The nanobody studied here covers a patch of helix, strand and loop on N-acetylglucosaminyldiphosphoundecaprenol N-acetyl-beta-D-mannosaminyltransferase from Bacteroidota. The patch mixes hydrophobic and polar side chains, and much of it comes from the N-terminal part of the sequence. All structures and binding outcomes below come from a model, and none has been measured.

Target sequence: MTIQILGIQFFKGKTEEVFTFLKNKGGLLTVPAAPALVTIAHDKEYYDALLESDIVIPDSGYMILIWNTFFKSKINKISGLEFINFFVENINKFKDDTFFLVNPSDVDGKINKDFLNSKGLKIEEKDIYTAPFYNGDVRDTKLLTLIEAQKPKWIFINIGGGTQEKLGLFLKHKLSYSPAILCTGAALAFKTGRQVNMPGWVDYIYMGWLLRCISNPKVFIPRYFSGFKLLNMILINKSNKVTVNN

Starting nanobody: QVQLQESGGGLVQAGGSLRLSCTASGRTFRLYRIGWFRQAPGKEREFVATVPWDGDKTDYADSVKGRFTISRDNAKNTVYLQMNSLKPEDTAVYYCAATSFFATIDEDSFRYWGQGTQVTVSS

A model of the two together, with the target as the first chain:
């Protein structure tokens, strides 16, 4: 079951259903944050990645607050961290599966490997890849060749929101088989201590601007324009696809 | 990317049968829910039938229950709509469509559409 917001099919169900689907069939999983959602009108490749995702996790508390406040259908937050926690807590169900990690640096690759191996996986040096800086072009044929040769069942892409979803869609389109491709953002980095847990706090910054704009609209509306942009997009477009501008 | 192509439409007398086929291209065909819709002249497009990837929980519009059967051949990447006991009111352009596995079965959730095939039932 999903709820459609801005044309995007946000998952409404239990985390276990997601893992059962991905284990049996593969597919692309994405976890869009509020800052990325405001860009879909002028980032066609990112929007396409969300639209063509098999599972989109509703991780934005701000988006959910807007939707649940103004619309009859309701959706609950599922964080990317909650998703990773479920995977780790149930690692025995996945211990015989093959894995591949796409990381932003060699250091992150080793830390992610060591963390997952401490939980019972057997990830080797051949199963990790340090992504280059893509600078808008995610068509990484070296990565594609490596994955196609190994055919891992699970692919974790943890290289930053926006870029990782585009890379995930590229792999979904070009691979000869159907792996589970997980674009979980910073959630793994948070579990390993590489990043401060800010996703919920960053998202709730947009709530703060809303309250300030109500109290003093002439002073605060220009100051918090990007937070207002997501509210406006949702109120105008509702469940409909957003028109993409060049 | 899923590309869908319908075939098997045509003219049939009332009480007759037709079998529509929907052939999908793409390696990820198994990730999708496949459905049939139809649009009669001057009417809105309406749901007919859907089949999930496992084939066990098919669903039908009330107007076609007991007469139409949807089935799936994963080896051929093809979904079939067997239409029996056809009525003139079944005359429409029939569309094959696909959406994500978890999506609801309403028209707005289906992202990939075929070109349609005409079915005409004479009285």

Numbering runs sequentially along each chain rather than following an antibody scheme. Mutations are always in the binder. Each variant is built on, and compared with, the best design so far, called the incumbent.

What do Trp53Glu in CDR2 and Ala103Gln and Thr104Asn in CDR3 do together?

Result: a large predicted loss. Trp53 lies against target Lys25, Thr104 rests on target Met1, and Ala103 grazes target Thr2 and Gln9. The variant has no reliable pose, and the blame cannot be divided among the mutations.

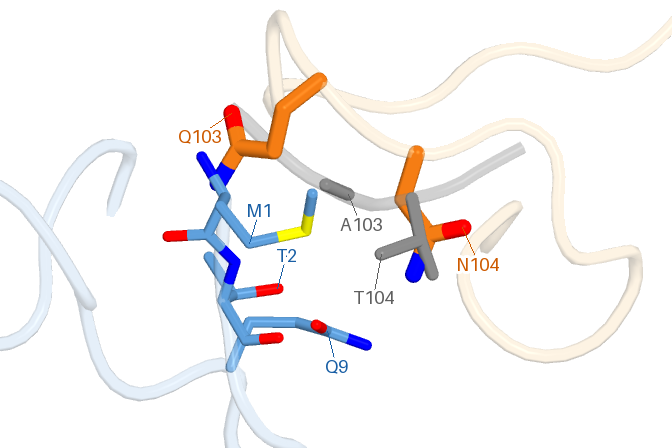
Thr104Asn and Ala103Gln, overlaid on the incumbent's pose near target Met1, Thr2 and Gln9, with old side chains gray, new ones orange and target residues blue. The close-ups each come from a single predicted structure, whose polar contacts are dashed; some don't hold up in repeat predictions, and the text doesn't count them.

How do Phe101Ser and Phe102Gln in CDR3 fare?

Result: predicted binding suffers a large loss. Both rings contact target Phe21, and Phe102 also reaches target Phe11 and Ile55. Polar replacements probably cover this hydrophobic cluster poorly.

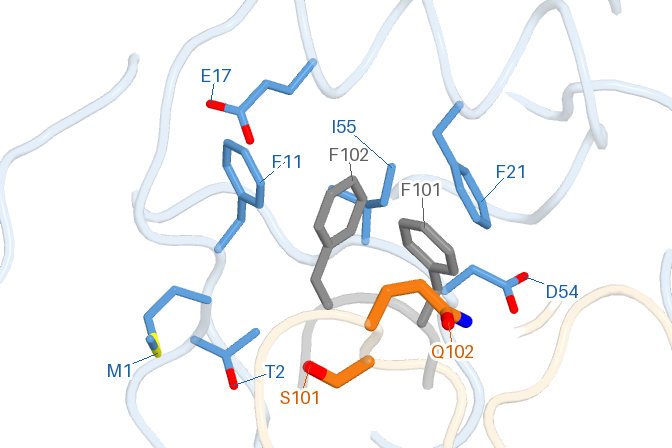
Phe102Gln and Phe101Ser, overlaid on the incumbent's pose near target Phe11, Phe21 and Ile55.

What follows from Ser109Ala in CDR3?

Result: the model predicts a large loss. Ser109 only brushes target Gln4 and Gln9, yet removing its hydroxyl leaves no dependable pose. The contacts do not explain this.

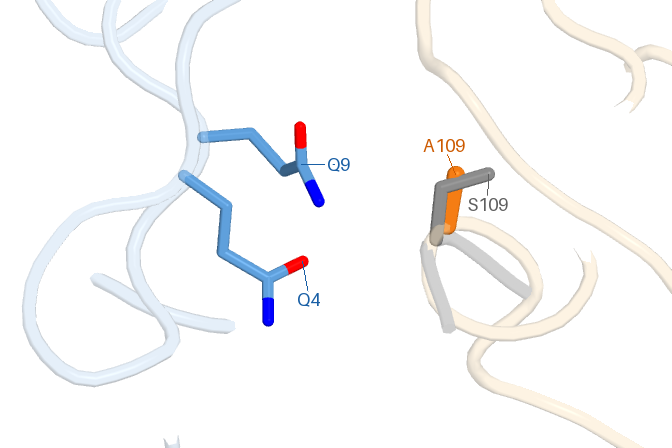
Ser109Ala, overlaid on the incumbent's pose near target Gln4 and Gln9.

What is the effect of Phe102Leu?

Result: a large loss is predicted, with no settled pose. Leucine is hydrophobic but smaller and not flat, so the site formed by target Phe11, Phe21 and Ile55 appears to need the ring's size or shape.

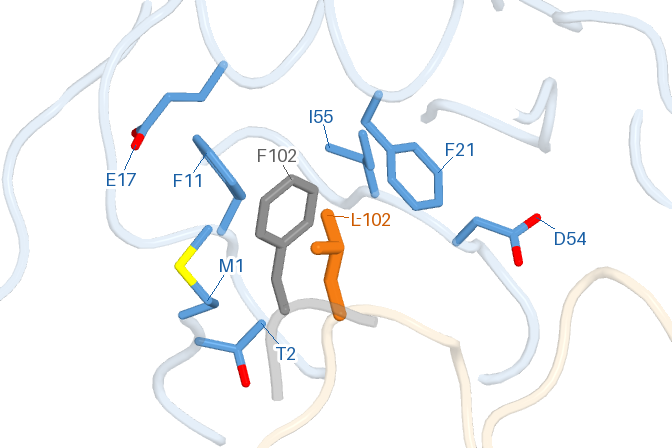
Phe102Leu near target Phe11, Phe21 and Ile55.

How does Phe101Gln compare?

Result: it brings a large predicted loss. The ring's contact with target Phe21 gives way to an uncertain pose, suggesting that a flexible amide cannot replace this aromatic pairing.

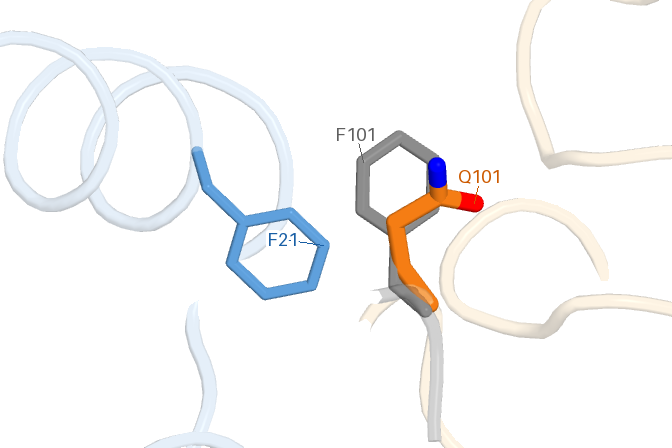
Phe101Gln beside target Phe21.

What happens with Arg30Tyr and Leu31Asp in CDR1, plus Phe102Tyr?

Result: the combination is a large predicted loss. Arg30 hardly meets target Lys25, but Leu31 nestles among target Phe21, Lys25, Gly27 and Asp54. An aspartate there might repel that Asp54, and tyrosine brings a hydroxyl to the hydrophobic cluster. Neither explanation is tested separately.

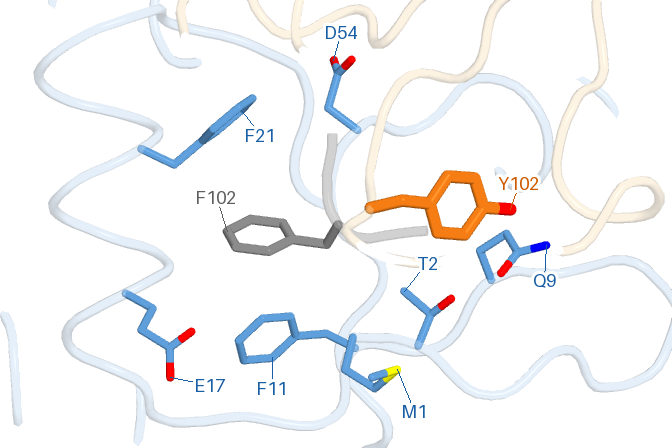
Phe102Tyr, overlaid on the incumbent's pose near target Phe11, Glu17 and Phe21.

What does Ser100Gln in CDR3 do?

Result: a predicted gain, making this variant the incumbent. Serine only skims target Asp54, whereas glutamine lies against target Gln9. The longer, neutral side chain seems to reach a polar surface that serine leaves unused.

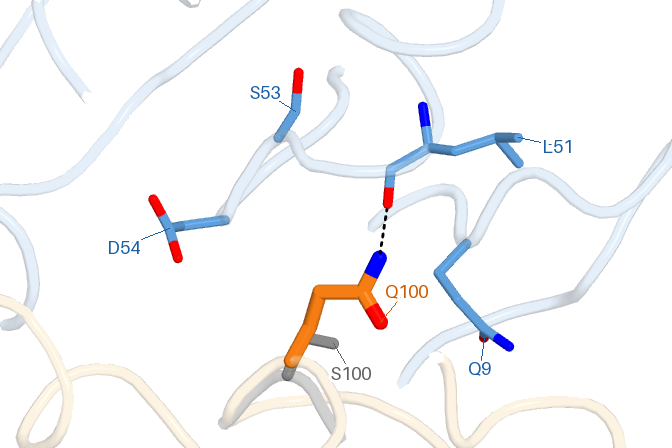
Ser100Gln near target Gln9 and Asp54.

With Gln100 in place, how does Arg30Gly fare?

Result: predicted binding is about level, so the incumbent stays. Arginine grazes target Asn24 and Lys25, and glycine still grazes Lys25. A hydrogen bond appears between binder Gln1 and target His173, without net benefit. The arginine side chain looks dispensable.

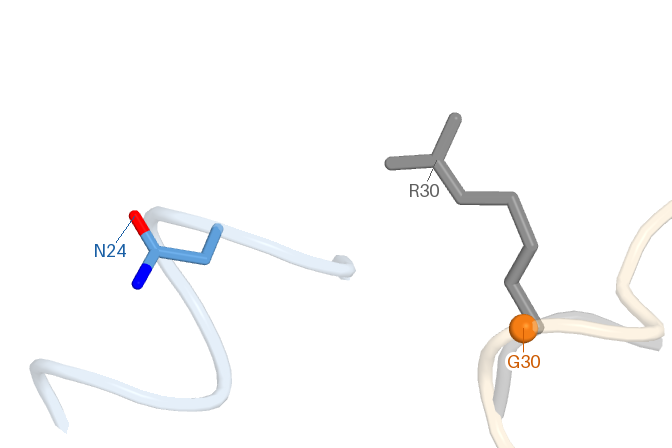
Arg30Gly beside target Asn24.

What comes of Leu31His, Gln100His and Asp108His?

Result: a large loss in predicted binding, with no trustworthy pose. Histidines replace Leu31 beside target Phe21, Gln100 against target Gln9, and Asp108, which scarcely reaches target Gln4. Rigid, polar rings may fit the first two sites badly, but no mutation is isolated.

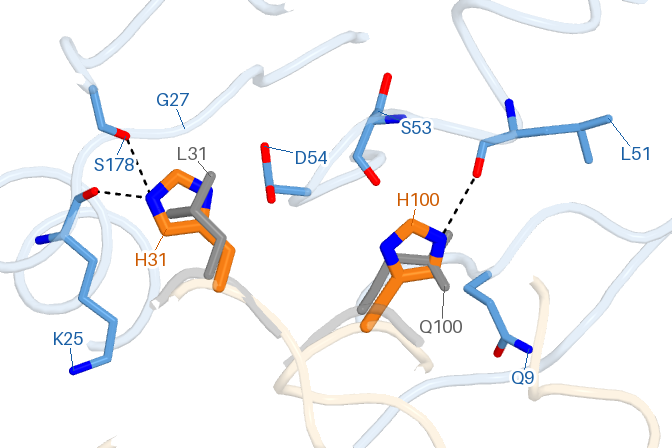
Leu31His and Gln100His near target Gln9, Lys25, Gly27 and Asp54.

How do Arg27Ala and Leu31Tyr in CDR1 perform?

Result: together they give a large predicted loss. In the incumbent, Arg27 hydrogen-bonds to the backbone of target Leu175 and leans on target Ser176. Alanine has no side-chain donor, while tyrosine may crowd the space beside target Gly27. Either could be responsible.

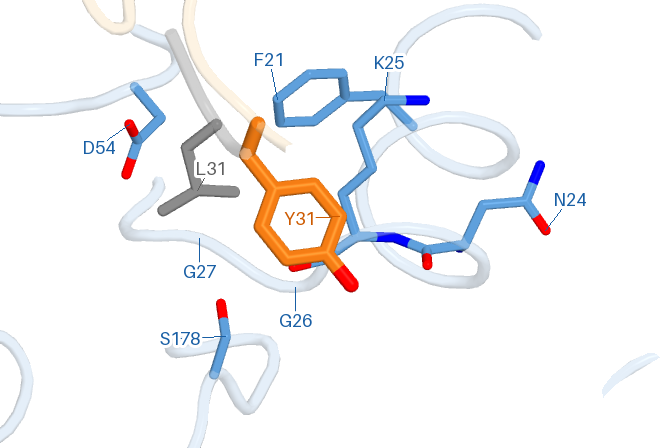
Leu31Tyr, overlaid on the incumbent's pose near target Phe21, Lys25, Gly27 and Asp54.

What about Arg27Trp with Ala103His?

Result: the predicted loss is large, and the pose becomes uncertain. Tryptophan lacks arginine's flexible reach toward the backbone of target Leu175. Ala103 now sits against target Gln9, where histidine may be too bulky. Their effects cannot be separated.

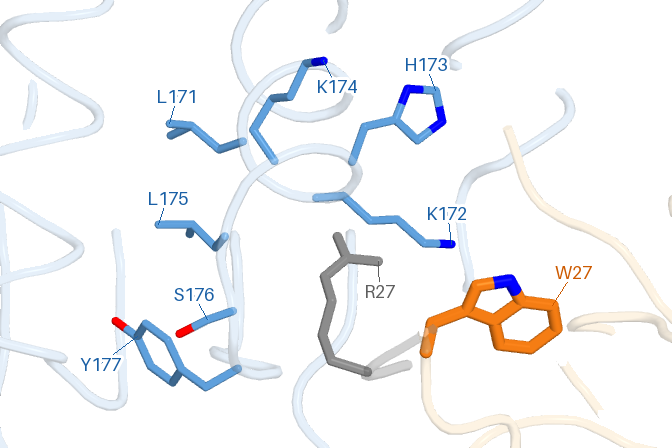
Arg27Trp, overlaid on the incumbent's pose near target Leu175 and Ser176.

What do Asp108Ser and Ser109Gly do?

Result: essentially no predicted change, and neither is kept. Before and after, both positions just brush target Gln4, and 109 also brushes target Gln9. Since glycine is tolerated in this pair, a simple need for the hydroxyl does not account for Ser109Ala.

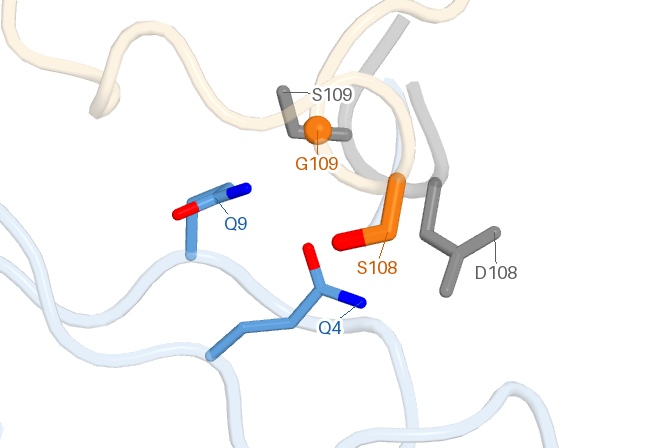
Ser109Gly and Asp108Ser near target Gln4 and Gln9.

How do Thr28Phe and Arg30Lys in CDR1 fare?

Result: the model predicts a gain, and both are carried forward. Threonine skims target Lys172 and Ser178, whereas phenylalanine spreads across target Ser176, Tyr177 and Ser178. Lys30 remains marginal, near target Lys25. Elsewhere, binder Phe102 gains a backbone-to-backbone hydrogen bond with target Thr2. The added ring is a plausible cause, though it is not tested alone.

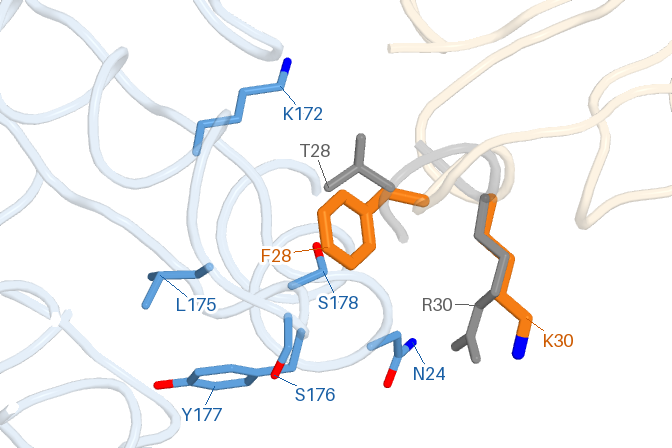
Thr28Phe and Arg30Lys near target Asn24, Ser176, Tyr177 and Ser178.

What is the effect of Arg111Gln in CDR3?

Result: the prediction hardly moves, and Arg111 stays. Glutamine preserves the hydrogen bond to the backbone of target Leu51 but gives up the packing there. Binder Thr104 also gains hydrogen bonds to target Thr2. A positive charge at 111 seems unnecessary.

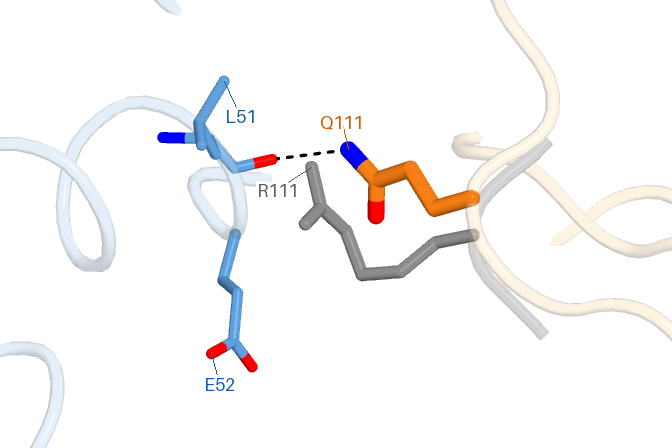
Arg111Gln near target Leu51 and Glu52.

What happens with Leu31Ile and Phe102Tyr?

Result: a large predicted loss, with no reliable pose. Both original residues contact target Phe21. Isoleucine branches closer to the backbone and tyrosine adds a hydroxyl, so at least one site may be sensitive to small changes.

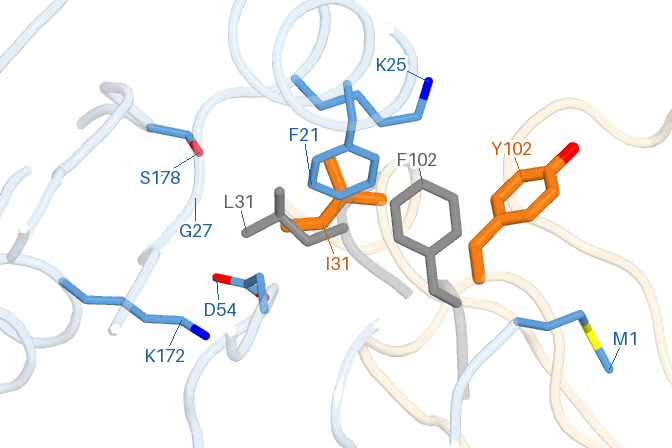
Phe102Tyr and Leu31Ile, overlaid on the incumbent's pose near target Phe21, Lys25 and Gly27.

How does Phe102Tyr fare alongside Arg111Phe?

Result: this pairing shows a large predicted loss. A phenyl ring cannot donate arginine's hydrogen bond to target Leu51. However, every variant carrying Tyr102 fares badly, so a hydroxyl near target Phe11 and Phe21 is also suspect.

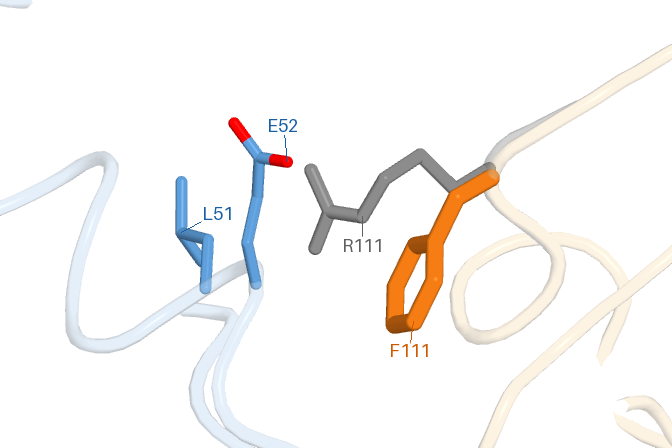
Arg111Phe, overlaid on the incumbent's pose near target Leu51 and Glu52.

What do Phe29Leu in CDR1 and Thr104Asn and Ile105Leu in CDR3 do?

Result: they yield a predicted gain and join the incumbent. Positions 29 and 105 make no lasting target contact before or after, and Asn104 keeps threonine's backbone hydrogen bond to target Thr2. The contacts leave the gain unexplained, though loop shape may contribute. Asn104, also present in the first variant, is evidently acceptable here.

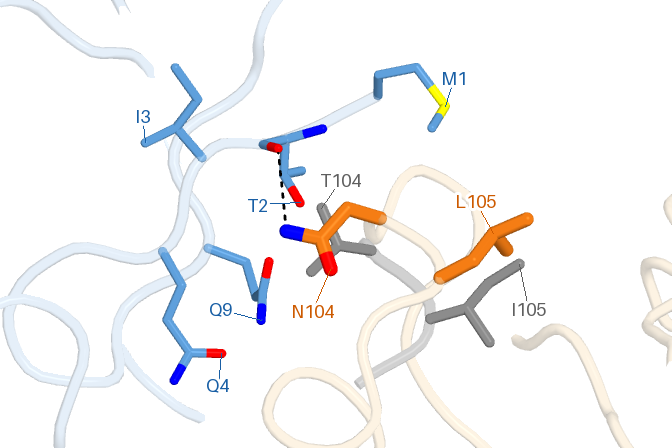
Thr104Asn and Ile105Leu near target Met1, Thr2 and Gln4.

This last variant is the best overall, a large predicted gain over the start with a confidently modelled interface. It carries Thr28Phe, Phe29Leu, Arg30Lys, Ser100Gln, Thr104Asn and Ile105Leu.

Final nanobody: QVQLQESGGGLVQAGGSLRLSCTASGRFLKLYRIGWFRQAPGKEREFVATVPWDGDKTDYADSVKGRFTISRDNAKNTVYLQMNSLKPEDTAVYYCAATQFFANLDEDSFRYWGQGTQVTVSS

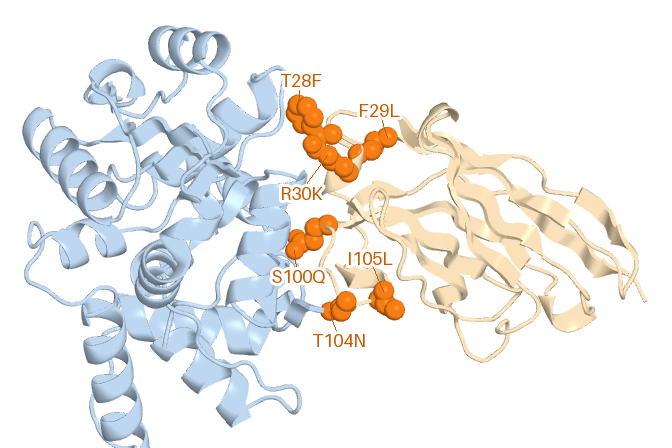
The final complex, with the target pale blue, the binder pale orange and side chains that differ from the start as orange spheres.

The predictions favor a hydrophobic core around target Phe21. Binder Phe101 and Phe102 have the clearest support, since a single mutation at either causes a large predicted loss. Leu31 completes the core, although it is only ever changed alongside other positions.

Around that core, the model favors glutamine at binder 100 against target Gln9 and, less certainly, a ring at 28 over target Ser176 to Ser178. Hydrogen bonds to the target's backbone secure the edges: binder Arg27 reaches Lys172, His173 and Leu175, the backbone of binder 102 and 104 meets the N-terminus, and arginine or glutamine at 111 reaches Leu51. In the final model, binder Asp54 also forms a salt bridge with target Lys25.

Binder positions 30 and 108 appear more forgiving. The predictions argue against smaller or polar replacements for the core phenylalanines and against alanine at 109. From combined mutations only, they also discourage tyrosine at 102, replacing Leu31 or Arg27, bulk at 103 and phenylalanine at 111.